Nanobody variants against an Actinomycetes cupin protein

The target is a cupin type-2 domain-containing protein from Actinomycetes. The site spans several strands and neighboring loops, where acidic side chains mix with aromatic residues, methionines and prolines.

Target sequence: MAARTPLITRIRISAAHASEEFGMSCQRLIPWQSQEAADEPPIGAMACFLPAGTDSEPDCHDQDEVMVILSGSGTLRLAGEVTDFTVGDLLALPRNDEHVVSNPTGEPLSWISLYWPLHEPKGGPAA

Starting nanobody sequence: DVQLVESGGGLVQAGGSLRLSCAASGFTFSYHPMYWGRQAPGKGREWVSGINAKGDDTAYASSVKGRFTISRDNAKNTLYLQMNNLKPEDTALYYCAKKKSVHTPELYWGQGTQVTVSS

A model of the two together, with the target as the first chain:
């Protein structure tokens, strides 16, 4: 009898699992990072962490993005528009506009980014 | 504007060594993981090696592990690939690369430097 793939995928979000990219610490959530393959959602997900008093490097991409603020407060600059945010906020970012996330506070900032479509790598690193 | 400029390629006999360099500009180099890839004649581009932003975590394709060493100098905005014990199958155009965005594995590639290993 073949074993069944688990129906529930669980990922622990933690800065300890993040690595530095674009001036912030990021943990890739979707695509799945585990060896167990389930059908992947057609979206990308990443947990992001920004230390007190820092800014991300500017980023621009051809995906729409939603940010859900998990902890802290900060600002989002997109195409010259600046919006303050705090824990519990959801921000929708249209594609193809450059944006910067800033943490001017004395406390750590973290959020989840969901973005679509999920692009396939072209000649990128193997796992 | 992002610029990645590779150098250090050339003609070398099998068993020889070369060191490739990639000069980076137009972005904060120390914030980004960096990669080397290569394209042999008649083949697709393949990943060769990667290094994290800090420079203390590296990965290699199985075909080059133990012979190639990736490194970076964040003060000089330069990525390196030390290639030892070169083989004819290492003949390729070698490229350095960075991710285009935090949300995609898609890479921005340099122009490449030719490495030719004679038997």
């Amino acid at each position: 009898m073949a074993a069944r793939t688990p129906l529930i995928t669980r990922i622990r979000i933690s800065a300890a699992h993040a690595s530095e990219e674009f001036g912030m610490s990021c943990q890739r959530l979707i695509p799945w990072q585990s060896q167990e393959a389930a059908d992947e959602p057609p979206i990308g997900a990443m947990a992001c962490f920004l230390p007190a008093g820092t800014d991300s490097e500017p980023d621009c991409h051809d995906q729409d993005e939603v940010m859900v603020i998990l902890s802290g407060s900060g600002t989002l600059r997109l195409a010259g528009e600046v919006t303050d945010f705090t824990v519990g906020d959801l921000l929708a970012l249209p594609r193809n506009d450059e944006h910067v996330v800033s943490n001017p506070t004395g406390e750590p900032l973290s959020w989840i980014s969901l973005y679509w479509p999920l692009h396939e790598p072209k000649g990128g690193p193997a796992a | 504007d992002v610029q990645l400029v590779e150098s250090g390629g050339g003609l070398v006999q099998a068993g020889g060594s070369l060191r490739l360099s990639c000069a980076a500009s137009g972005f904060t180099f120390s914030y980004h993981p960096m990669y080397w890839g290569r394209q042999a004649p008649g083949k697709g581009r393949e990943w060769v090696s990667g290094i994290n932003a800090k420079g203390d975590d590296t990965a290699y394709a199985s075909s080059v592990k133990g012979r190639f060493t990736i490194s970076r100098d964040n003060a000089k905005n330069t990525l390196y690939l030390q290639m030892n014990n070169l083989k004819p199958e290492d003949t390729a155009l070698y490229y350095c690369a960075k991710k285009k965005s935090v949300h995609t594995p898609e890479l921005y590639w340099g122009q490449g430097t030719q490495v030719t290993v004679s038997s």

All structures and outcomes here are computed, and none has been tested in the laboratory. Residues are numbered sequentially along each chain, not by an antibody scheme. Each design makes one change to the current lead, the best design so far, and is compared with it.

1. V102→P changes a CDR3 valine that rests against target E21, F22, M24 and M46 and hydrogen bonds through its backbone to target D59. The design is predicted to bind more weakly. It cannot be placed reliably on the target, but proline has no amide hydrogen and restricts the backbone, so it may disrupt that bond or the loop's shape.

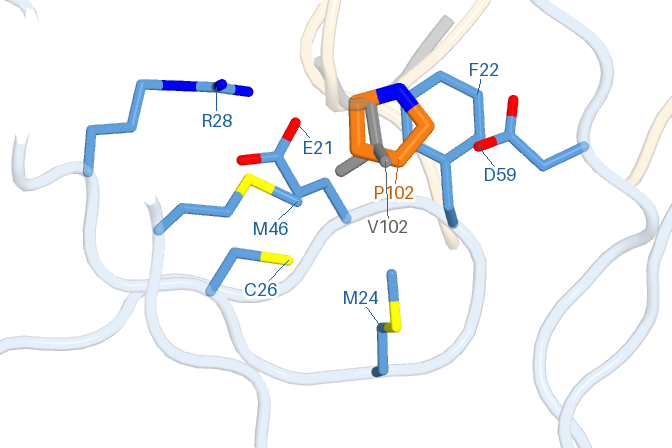
V102→P, with the old side chain gray, the new one orange and target residues, including E21, F22, M46 and D59, blue. In every panel, a dashed line is a polar contact in that particular model; the text follows the consensus of the predictions, so the two can differ.

2. S101→L puts a branched hydrocarbon in place of a CDR3 serine that hydrogen bonds to target D59. The change is predicted to weaken binding greatly. No dependable binding geometry emerges. Leucine lacks the hydroxyl and is probably too bulky for the space.

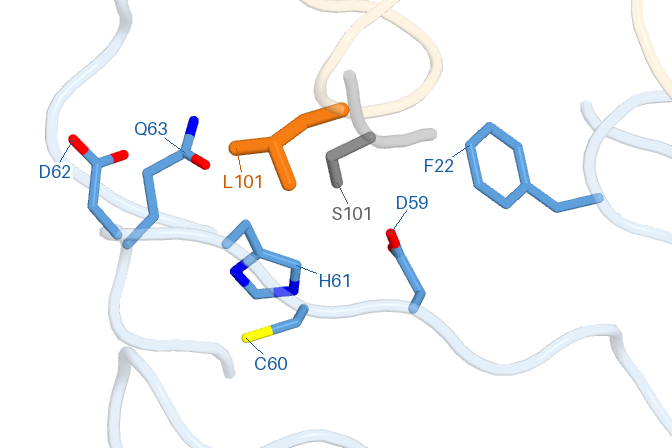
S101→L laid onto the earlier design's pose, near target D59, C60 and H61.

3. S101→R trades the same serine, and its bond to target D59, for a long, positively charged side chain. This design is predicted to bind far more weakly. Its position on the target is uncertain. A positive charge might suit the acidic surroundings, so the result suggests that limited room matters more.

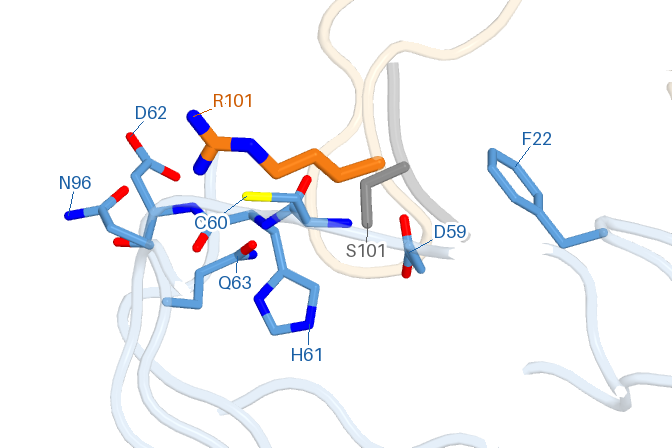
S101→R overlaid on the earlier design's pose, with target D59, H61, D62 and Q63.

4. H103→F replaces a CDR3 histidine that lies against target H61, E65 and Y115 and hydrogen bonds to E65. The change is predicted to strengthen binding, and this design becomes the current lead. Phenylalanine keeps those neighbors and also reaches target M46 and S113. Elsewhere, binder V102 gains packing against target D59, while binder W47 loses it against target P125. Fuller occupation of a partly hydrophobic pocket apparently outweighs the lost hydrogen bond.

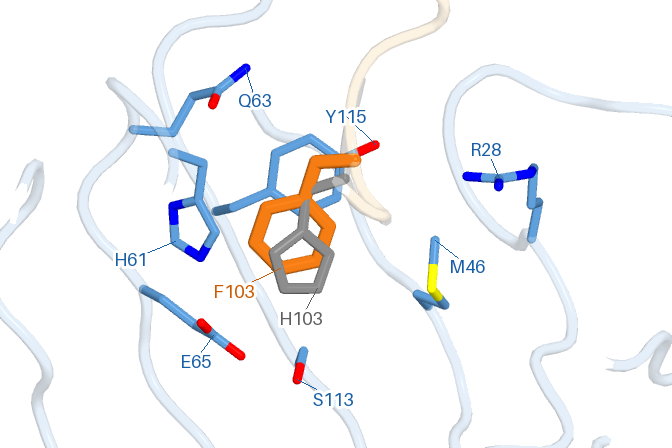
H103→F among target M46, H61, E65, S113 and Y115.

5. T104→N alters a CDR3 threonine that only grazes target P121. It is computed to be unfavorable. Asparagine forms a hydrogen bond to target Q63, but binder V102 loses its contact with target E21. The new bond may not repay the lost packing, or threonine's branched side chain may support the loop better.

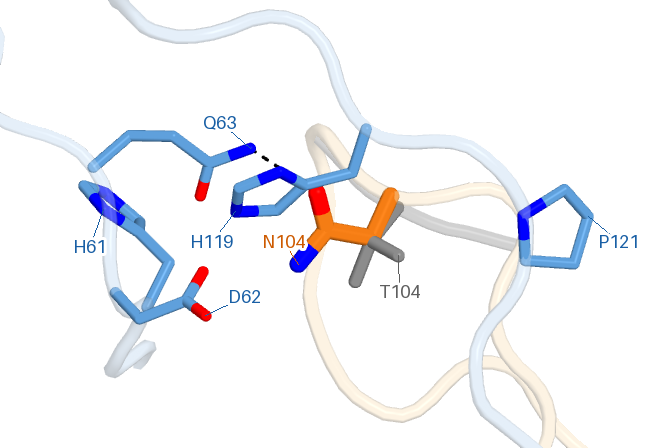
T104→N beside target Q63, H119 and P121.

6. F103→M substitutes a flexible chain for the CDR3 ring that contacts target M46, H61, E65, S113 and Y115. The change is predicted to impair binding. Methionine keeps most of these contacts and adds a backbone hydrogen bond to target Q63, but no longer reaches S113. The packing shifts at binder V102 and W47 seen in design 4 are reversed. The pocket seems to prefer a rigid, nonpolar ring.

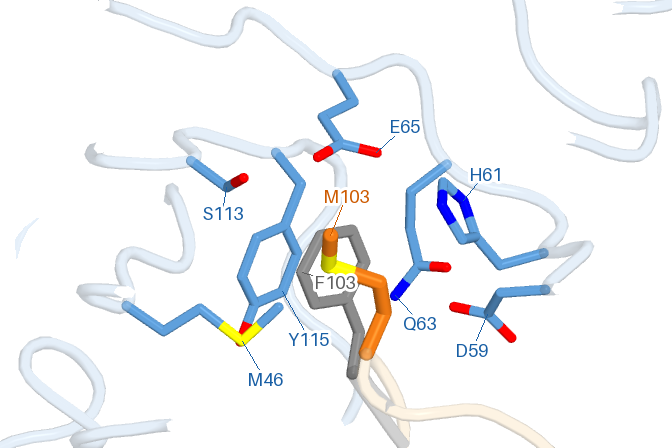
F103→M with target M46, H61, Q63, S113 and Y115.

7. K98→R changes a lysine at the base of CDR3 that makes only slight contact with target F22. The design is predicted to bind more tightly and becomes the current lead, with F103 retained. Arginine settles against F22, although binder V102 loses its packing with target D59. The charge is unchanged, so the gain plausibly comes from the flat guanidinium group meeting the aromatic ring.

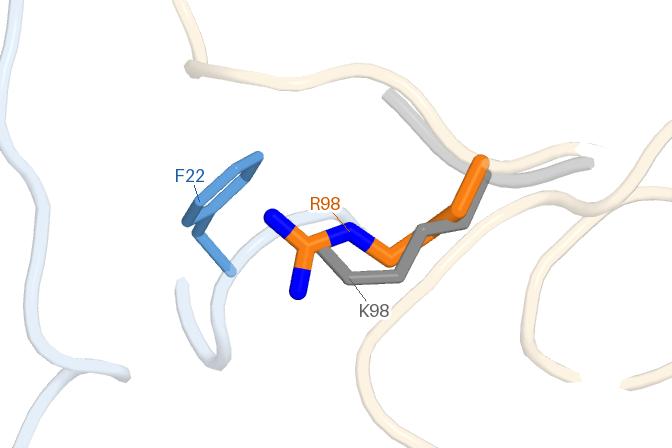
K98→R next to target F22.

8. Y31→N replaces a CDR1 tyrosine that lies along target F22, G23 and E57 and shares a backbone-to-backbone hydrogen bond with F22. The change is predicted to be deleterious. Asparagine keeps the backbone bond and the G23 and E57 contacts, and it adds a hydrogen bond to E57, while binder V102 gains contact with target M24. Packing between position 31 and F22 is lost, however, and is probably worth more than these additions.

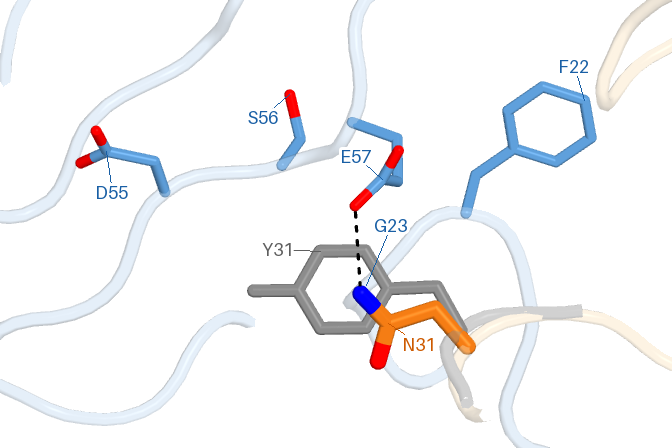
Y31→N near target F22, G23 and E57.

9. R98→W places a large aromatic group where the binder's arginine leans on target F22. It is computed to be highly unfavorable. The modelled complex is too uncertain to supply contacts. Lysine and arginine are both flexible and positive, so tryptophan may be too bulky and rigid here, or the charge may matter.

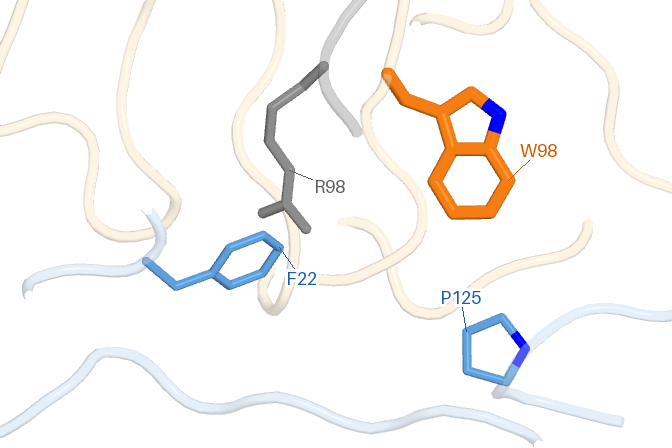
R98→W with target F22 and P125.

10. S101→F exchanges the CDR3 serine bonded to target D59 for an aromatic ring. The change is predicted to impair binding severely. As with leucine and arginine, no trustworthy arrangement of the complex is found, which again points to crowding.

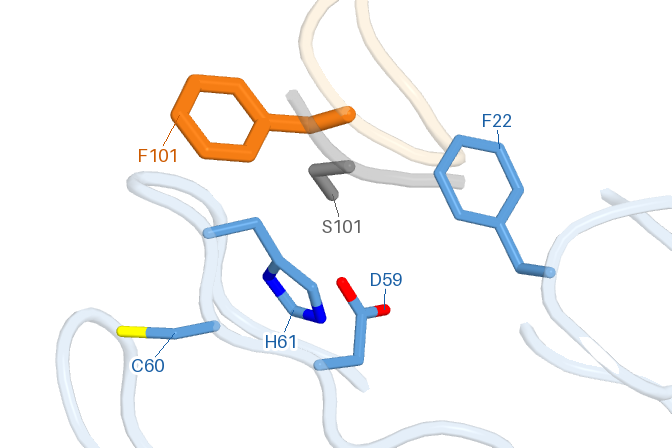
S101→F beside target F22, D59, C60 and H61.

11. K99→M removes the charge from a CDR3 lysine that forms a salt bridge with target E21 while sitting near the positive target R28. The design is predicted to bind much more weakly. Its placement is unresolved. Methionine is similar in shape to lysine, which suggests that losing the salt bridge costs more than is gained by easing repulsion from R28.

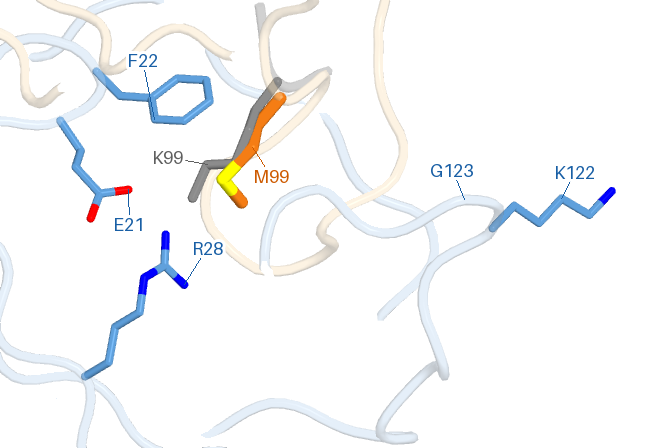
K99→M near target E21, F22 and R28.

12. A53→V enlarges a CDR2 alanine that just brushes target E20. The change is predicted to be beneficial and joins R98 and F103 in the current lead. Valine makes fuller contact with E20, probably because its extra methyl groups reach the nonpolar part of the glutamate side chain.

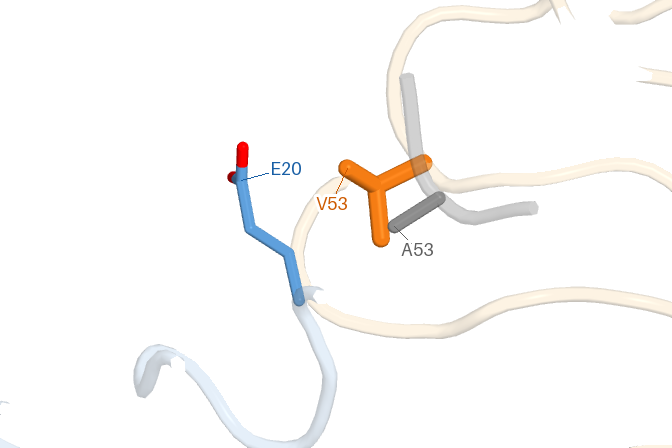
A53→V next to target E20.

13. S101→E introduces an acid at the CDR3 serine, which in the current lead only skims target F22, D59, C60 and H61. The change is predicted to weaken binding sharply. Glutamate contacts H61 but brings its negative charge close to target D62. Packing is also lost between binder H32 and target E57, and between binder V102 and target E21. Repulsion probably compounds the size problem inferred for the other replacements here.

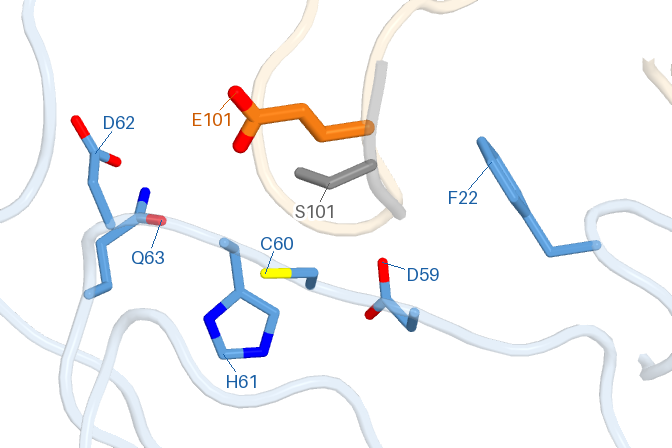
S101→E among target D59, H61, D62 and Q63.

14. K99→S swaps the binder lysine paired with target E21 for a short, polar residue. The design is predicted to bind more weakly. Serine makes only glancing contact with target F22, and the missing salt bridge is the likely cost.

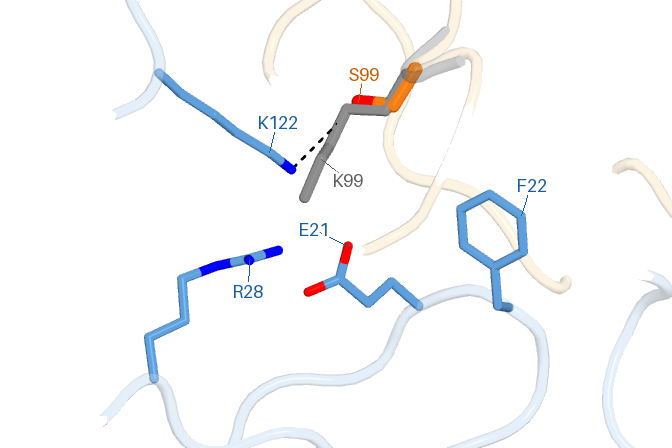
K99→S with target E21, F22 and R28.

15. K99→L replaces that same lysine, the partner of target E21, with a hydrophobic residue. It is computed to be unfavorable. Leucine sits against target F22, binder S101 hydrogen bonds to the backbone of target C60, and the backbone of binder F103 bonds to target Q63. These additions apparently cannot make up for the salt bridge. The contacts do not explain why methionine causes a larger predicted drop than serine or leucine.

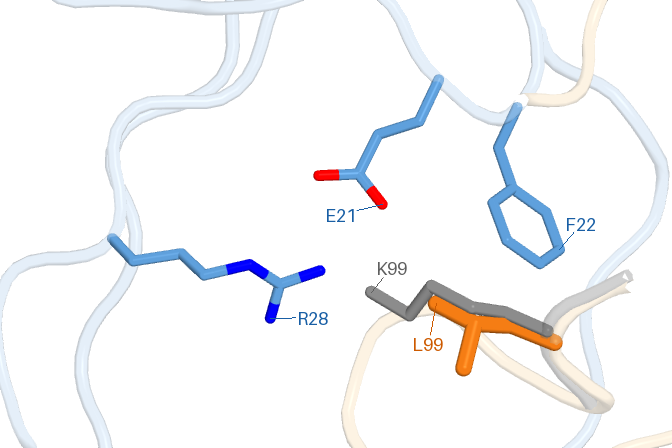
K99→L beside target E21, F22 and R28.

16. E106→D shortens a CDR3 glutamate that has no consistent contact with the target. The change is predicted to be neutral, and the current lead stays as it is. Aspartate comes only marginally within reach of target K122. Keeping the same charge at a peripheral position probably leaves the interface much as before.

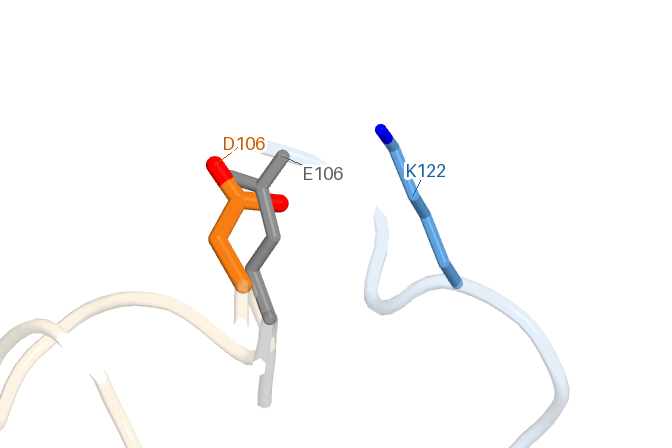
E106→D near target K122.

The best design overall is design 12, which carries A53→V, K98→R and H103→F. It is predicted to bind far more tightly than the starting nanobody, and its interface is modelled with confidence.

Final sequence: DVQLVESGGGLVQAGGSLRLSCAASGFTFSYHPMYWGRQAPGKGREWVSGINVKGDDTAYASSVKGRFTISRDNAKNTLYLQMNNLKPEDTALYYCARKKSVFTPELYWGQGTQVTVSS

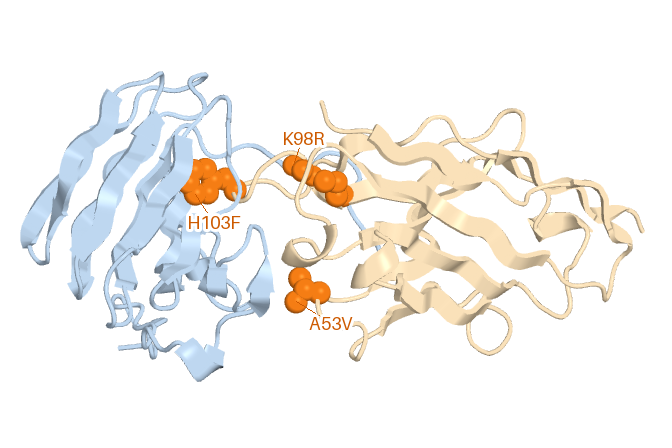
The whole final complex, with the target pale blue, the binder pale orange and the changed side chains V53, R98 and F103 as orange spheres.

The predictions favor an interface centered on the binder's CDR3. Position 103 does best with a nonpolar aromatic ring among target M46, H61, E65, S113 and Y115. Binder V102 fits against target E21, F22 and M46 while its backbone hydrogen bonds to target R28 and D59. Position 99 favors lysine for the salt bridge to target E21, position 98 favors arginine near target F22, and position 101 favors the small serine.

Around this core, binder Y31 and H32 supply rings against target F22, and binder T28 and H32 hydrogen bond to target E57. Binder P33 meets target E21, and a valine at binder position 53 covers target E20. The binder's aromatic Y35 and W47 rest against the target loop around P125.

The predictions argue against large or acidic side chains at binder position 101, proline at 102, tryptophan at 98 and loss of the positive charge at 99. They also disfavor giving up packing for an added hydrogen bond, as happens with asparagine at 31 or 104 and methionine at 103.